Side-chain recognition between a minibinder and a sigma subunit

The target was RNA polymerase subunit sigma from Alphaproteobacteria, or possibly one domain of it: MLSEPSDEDLMSAIAEGDQKAFNLLTSRHLKMVHAIALQRLKHPSDAEEVAQDVFTRLWQNAPKWEAEAKISTWLYRVCVNRSIDMLRRRKPMTDIDDVPEIPDSADNALQTLEAKDRKKHMEQALGHLTSEQRDAIQLVYFSEMRQQEAADALGLSLAALESLLRRARKKLHTVLDENYEELY

The starting design was a 69-residue minibinder: MLVKMLKYLIEKPNKKFLKQFMNLIKPLMQDTIDDGKKRGKMTKKEKKRLKRLAKIYIKFKEKYEKLKQ

Backbone model:
Amino acid sequence: MLSEPSDEDLMSAIAEGDQKAFNLLTSRHLKMVHAIALQRLKHPSDAEEVAQDVFTRLWQNAPKWEAEAKISTWLYRVCVNRSIDMLRRRKPMTDIDDVPEIPDSADNALQTLEAKDRKKHMEQALGHLTSEQRDAIQLVYFSEMRQQEAADALGLSLAALESLLRRARKKLHTVLDENYEELY
Amino acid sequence: MLVKMLKYLIEKPNKKFLKQFMNLIKPLMQDTIDDGKKRGKMTKKEKKRLKRLAKIYIKFKEKYEKLKQ
């Protein structure tokens, strides 16, 4: 494919009910939306729910779409807002899920404990960064988005994204300098 | 925090997360090199930091390549 339809072309088609255009736009942005939701919610089922809600809202708003912002920026902002709303509804819950999984066997129980241990380490890995810094790291380094595309999604100039990432890396240098010996 | 996750990945490698953290470590190494270039020479602290980051990166790359099969 030498060229792909633009997000704006797809939105025009979606506004007229084109399901194939909706599927294409969704698959184009789903990785970004899901990655941000998962990074913020730290719970796969909740991240999937937010992602579905984001694209449902896109479908509903397509007839009224006005190109004041890039589609990726809108999707990111809705994703963040829906994630915040979901966290607010979960605020009284403990750090540990209240509903325990019932394992089928000893092997399943071990798999569940290892997955919970991995989840805990991932949740804490970047804990000293701001949420915006973690979003930037997620998109640029973990999801490998091009910096211009990540800046567009985050609603930042390229220079602002570079500054945000530089500040995030400065904090990580300090953490690694102070704690390197724990690695070994 | 970060170091605990890095240690975890050494002991229980995961292909996706190894790649993600390699992508994070590389610009940290570049920062250190760039800081030294601004002064014309790397300090002992910067050389130590670069060696530490490179050691982590190489270990992760070795683990990542084993899992690629």

The site lay mainly on target helices between E114 and Y184. Its hydrophobic residues, including M122, I137, F142, L172, L176 and L183, were interspersed with charged ones such as R118, E144, R169 and D177. Three binder helices lay against it. All structures and binding outcomes described here were computed, and none was measured. Each trial mutated the parent, meaning the best design up to that point.

The first trial made N14H in a binder loop, where the asparagine had no lasting contact with the target. The mutation was predicted to strengthen binding and was carried forward. H14 lay against target R118, and binder K55 gained a hydrogen bond to target Y184. The ring probably offered the arginine a broader surface than the amide had.

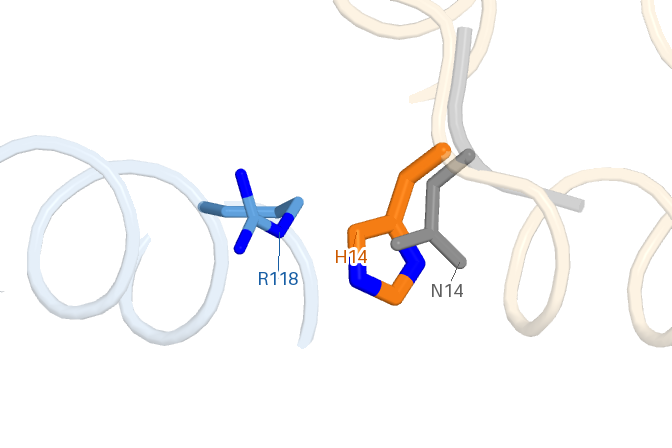
N14H beside target R118, with the old side chain gray, the new one orange and target residues blue. Dashes in these pictures mark polar contacts in a single prediction; only those that persist from model to model count as bonds in the text.

The second trial combined L2I and K16T. In helix 1, L2 touched target L172 and L176 and made a backbone hydrogen bond with A125, while K16 in helix 2 only grazed target L38. The variant was a better predicted binder and became the parent. I2 kept the leucine's contacts and added target V175, T16 made no regular contact, and the K55 hydrogen bond disappeared. Isoleucine's branching may have suited this hydrophobic patch, although neither mutation was tested alone.

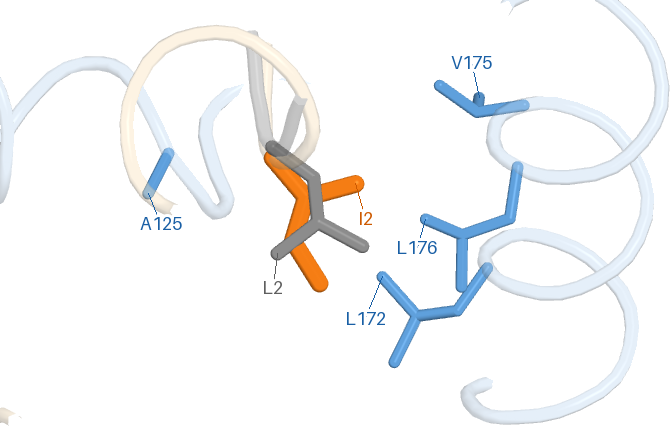
L2I among target A125, L172, V175 and L176.

Next came M1T. The parent's N-terminal methionine rested on target V175 and formed a backbone hydrogen bond with Q124. Threonine was predicted to weaken binding greatly, and the parent was kept. The binder moved, with T1 out of contact and I2 leaving target A125, L172 and V175 for Q52. A short, branched, polar side chain may have seated the terminus less well.

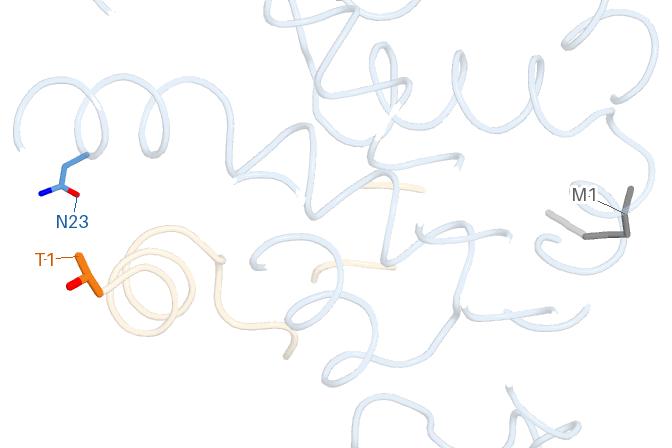
M1T in superimposed binder models, with target N23.

The fourth trial paired M1S, at that same terminus, with I58D, at a helix 3 position that had no persistent target contact. This was a much poorer predicted binder. Neither new residue engaged the target, and I2 again moved to target Q52. Burying an aspartate could have disturbed the binder's own fold, but the two effects were not separated.

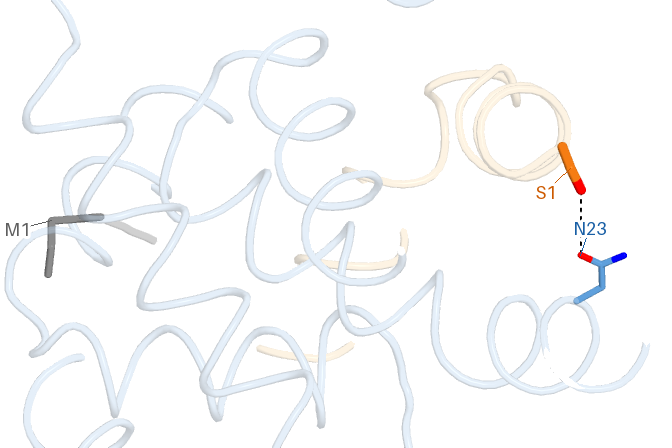
M1S in superimposed binder models, with target N23.

The fifth trial made N23G and L28H in helix 2. Binder N23 lay against target Y141 and E144, hydrogen bonding to the backbone of the former and to the latter, while L28 touched target R169 and H173. Predicted binding weakened sharply, and no reliable docking emerged. Glycine removed the hydrogen-bonding amide and histidine put a polar ring in place of an aliphatic contact, so either could have been responsible.

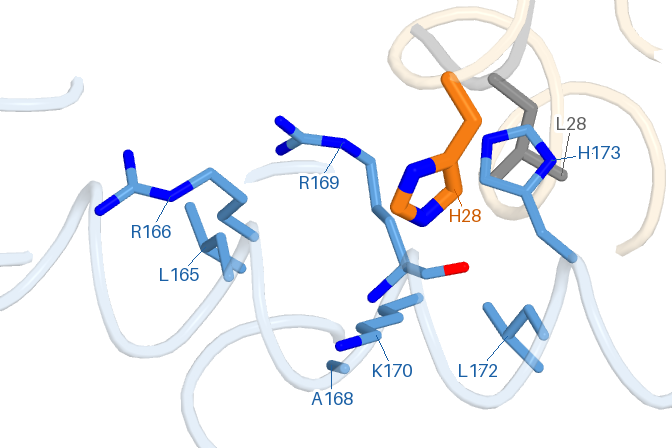
L28H overlaid on the parent's model, near target R169, L172 and H173.

K19R, the sixth trial, changed a helix 2 lysine that just brushed target E144. Predicted binding was essentially unchanged, and the mutation was not retained. R19 did form a salt bridge with E144. At an exposed edge, such a pair may gain little over the contacts with water that it replaces.

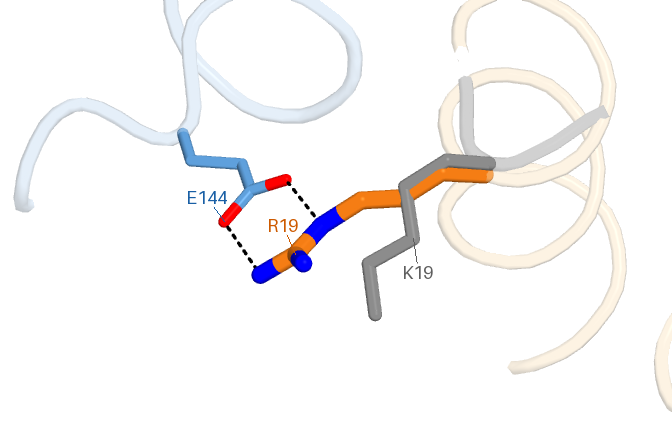
K19R beside target E144.

In the seventh trial, P27G removed a helix 2 proline that sat against target Y141 and R169. The variant was neither a better nor a poorer predicted binder, so the proline stayed. G27 scarcely reached either residue, and binder V3 lost contact with target E182. The proline's packing apparently contributed little.

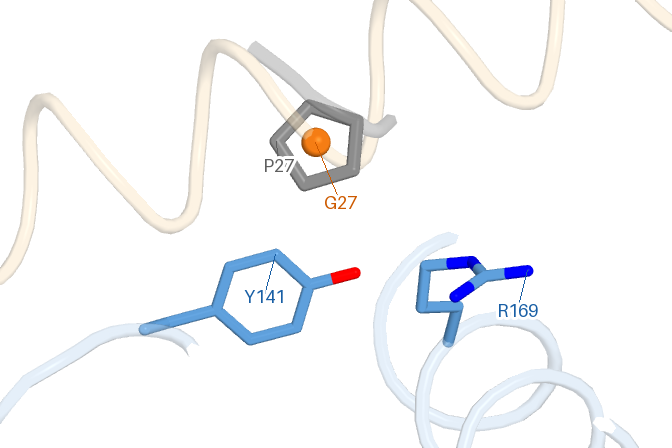
P27G near target Y141 and R169.

The eighth trial joined M1S to L28I, altering the methionine on target V175 and the leucine on target R169 and H173. Predicted binding held about level, and neither mutation was adopted. S1 preserved the backbone bond to Q124, and I28 kept the leucine's partners. Binder D31 lost its hydrogen bond to target H173, while binder R52 gained a salt bridge with target D177. Methionine was therefore not indispensable. This cast suspicion on I58D in the fourth trial, although L28I might have compensated for the serine here.

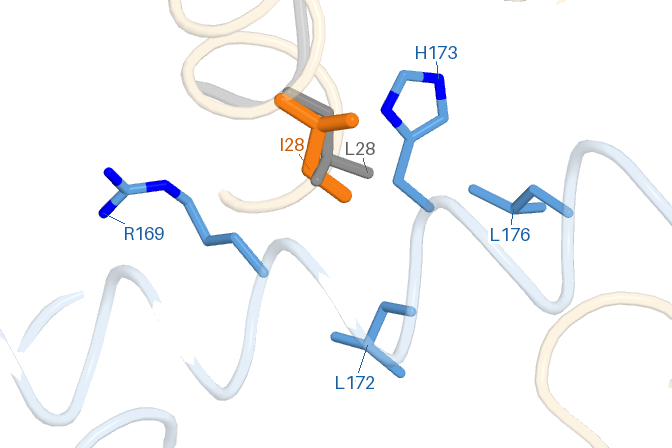
L28I among target R169, L172, H173 and L176.

The ninth trial tested M1Q with Y8H. Besides the terminal contacts with target Q124 and V175, this involved a helix 1 tyrosine lying against target R118 and H121. The pair was predicted to weaken binding severely. The binder shifted, neither Q1 nor H8 held a contact, and I2 left its hydrophobic patch. Both mutations reduced nonpolar surface, but their shares of the loss were unknown.

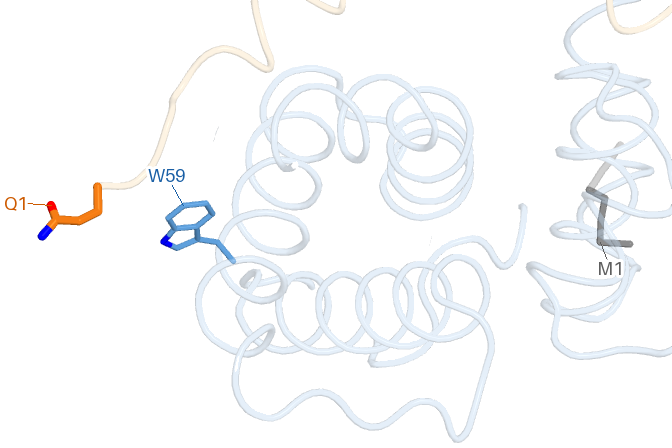
M1Q in superimposed binder models, with target W59.

The tenth trial made Y8T alone, again replacing the ring on target R118 and H121. The result was a far poorer predicted binder. T8 had no lasting partner, the backbone bonds of M1 and I2 were lost, and I2 moved to target T26, L30 and Q52. The tyrosine's large, flat face probably helped to hold helix 1 in place, a role that would also fit the result with histidine.

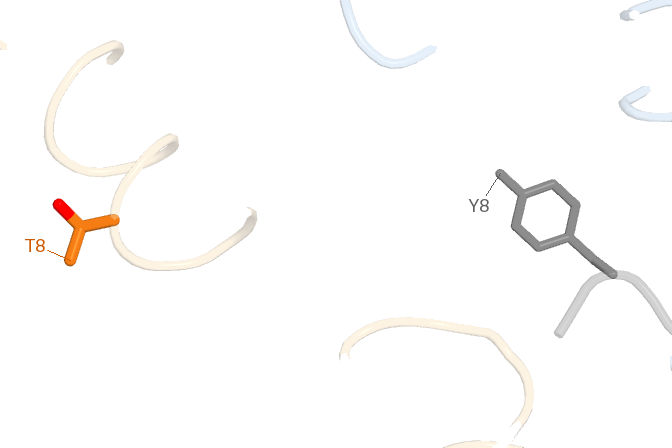
Y8T in superimposed binder models, with no target residue near enough to be drawn.

The eleventh trial combined F17L and K19R in helix 2, where F17 touched target R118 and M122 and K19 skimmed target E144. There was no appreciable change in predicted binding, and the parent stood. L17 kept R118 but lost M122, and R19 again paired with E144. Since K19R alone had been neutral, leucine seemed an adequate substitute for the ring.

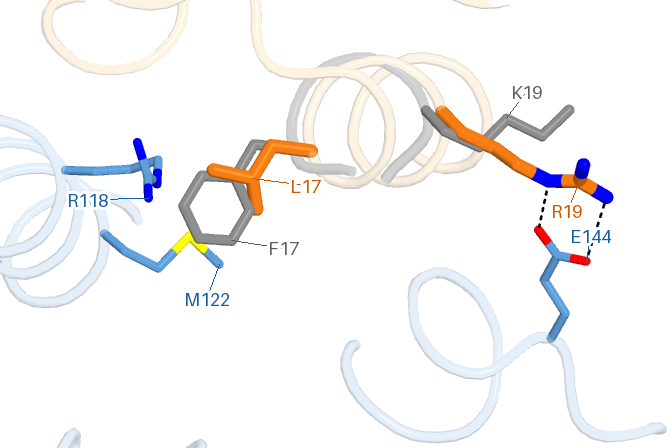
F17L and K19R with target R118, M122 and E144.

L24Y was the twelfth trial. This helix 2 leucine nestled among target I137, Y141, F142 and L172. The mutation was predicted to weaken binding drastically, and the variant could not be placed with confidence. The pocket was probably too tight for a tyrosine ring and too nonpolar for its hydroxyl.

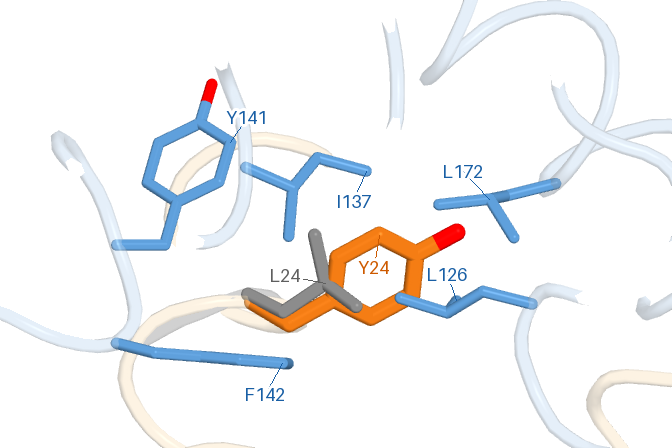
L24Y overlaid on the parent's model, among target L126, I137, Y141, F142 and L172.

The thirteenth trial, K55E, reversed the charge of a helix 3 residue resting on target Y184. Predicted binding stayed much the same, and the lysine was kept. E55 hydrogen bonded to target Y180 instead. With tyrosines as its partners, this position apparently had little preference for either charge.

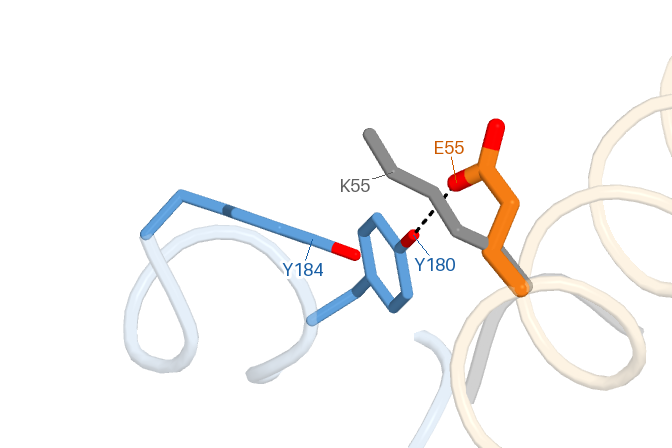
K55E near target Y180 and Y184.

In the fourteenth trial, H14N undid the loop mutation beside target R118, and R49Q replaced a helix 3 arginine that touched target H173 and formed a salt bridge with D177. The variant was a much poorer predicted binder, with no dependable placement. The starting design had docked with N14, so loss of the salt bridge was a plausible cause, though R49Q was never isolated.

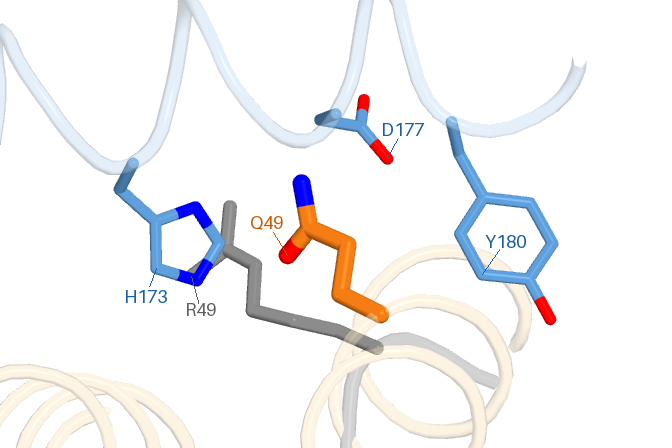
R49Q near target H173, D177 and Y180.

The fifteenth trial made K7M in helix 1, where the lysine lay against target L183. Predicted binding fell steeply, and the binder's position became uncertain. The contacts did not explain this, since methionine should suit a leucine neighbor. The lysine's charge may have mattered near this acidic stretch of the target.

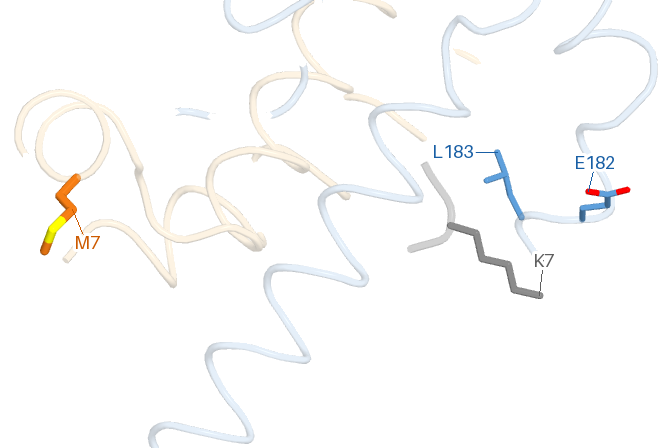
K7M overlaid on the parent's model, near target E182 and L183.

In the sixteenth trial, V3R replaced a helix 1 valine surrounded by target L176, N179, E182 and L183. It was predicted to weaken binding markedly. The binder relocated, losing the backbone bonds of M1 and I2, and R3 formed a salt bridge with target E48. The long, charged side chain probably could not fit the valine's niche, and a new ion pair elsewhere did not compensate.

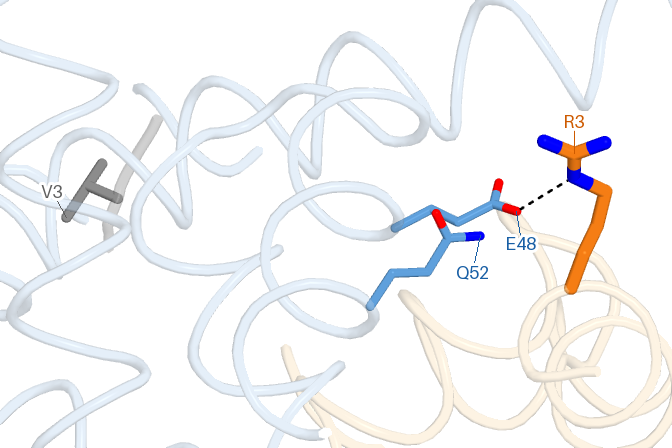
V3R in superimposed binder models, with target E48 and Q52.

The best design overall came from the second trial and carried N14H, L2I and K16T. It was a better predicted binder than the starting design, with a confidently modelled interface: MIVKMLKYLIEKPHKTFLKQFMNLIKPLMQDTIDDGKKRGKMTKKEKKRLKRLAKIYIKFKEKYEKLKQ

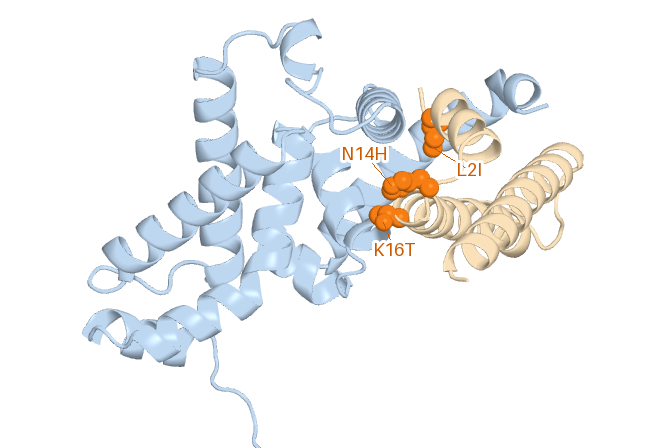
The final complex, with the target pale blue, the binder pale orange and side chains that differ from the start as orange spheres.

The predictions favored a binder with its N-terminus seated by backbone bonds to target Q124 and A125, and with aliphatic side chains at binder positions 2, 3 and 24 filling the target's hydrophobic recesses. They favored tyrosine at 8 and histidine at 14 against target R118, and lysine at 7. Methionine was the safest choice at 1, although serine was tolerated in one combination. Paired mutations gave less certain support for N23 beside target Y141 and E144, leucine or isoleucine at 28, and R49 opposite target D177. Binder positions 17, 19, 27 and 55 accepted the substitutions tried, without predicted gain. The changes to avoid were bulk or charge in the snug sites at 3 and 24, loss of the tyrosine at 8, methionine at 7, threonine at 1 and possibly aspartate at 58.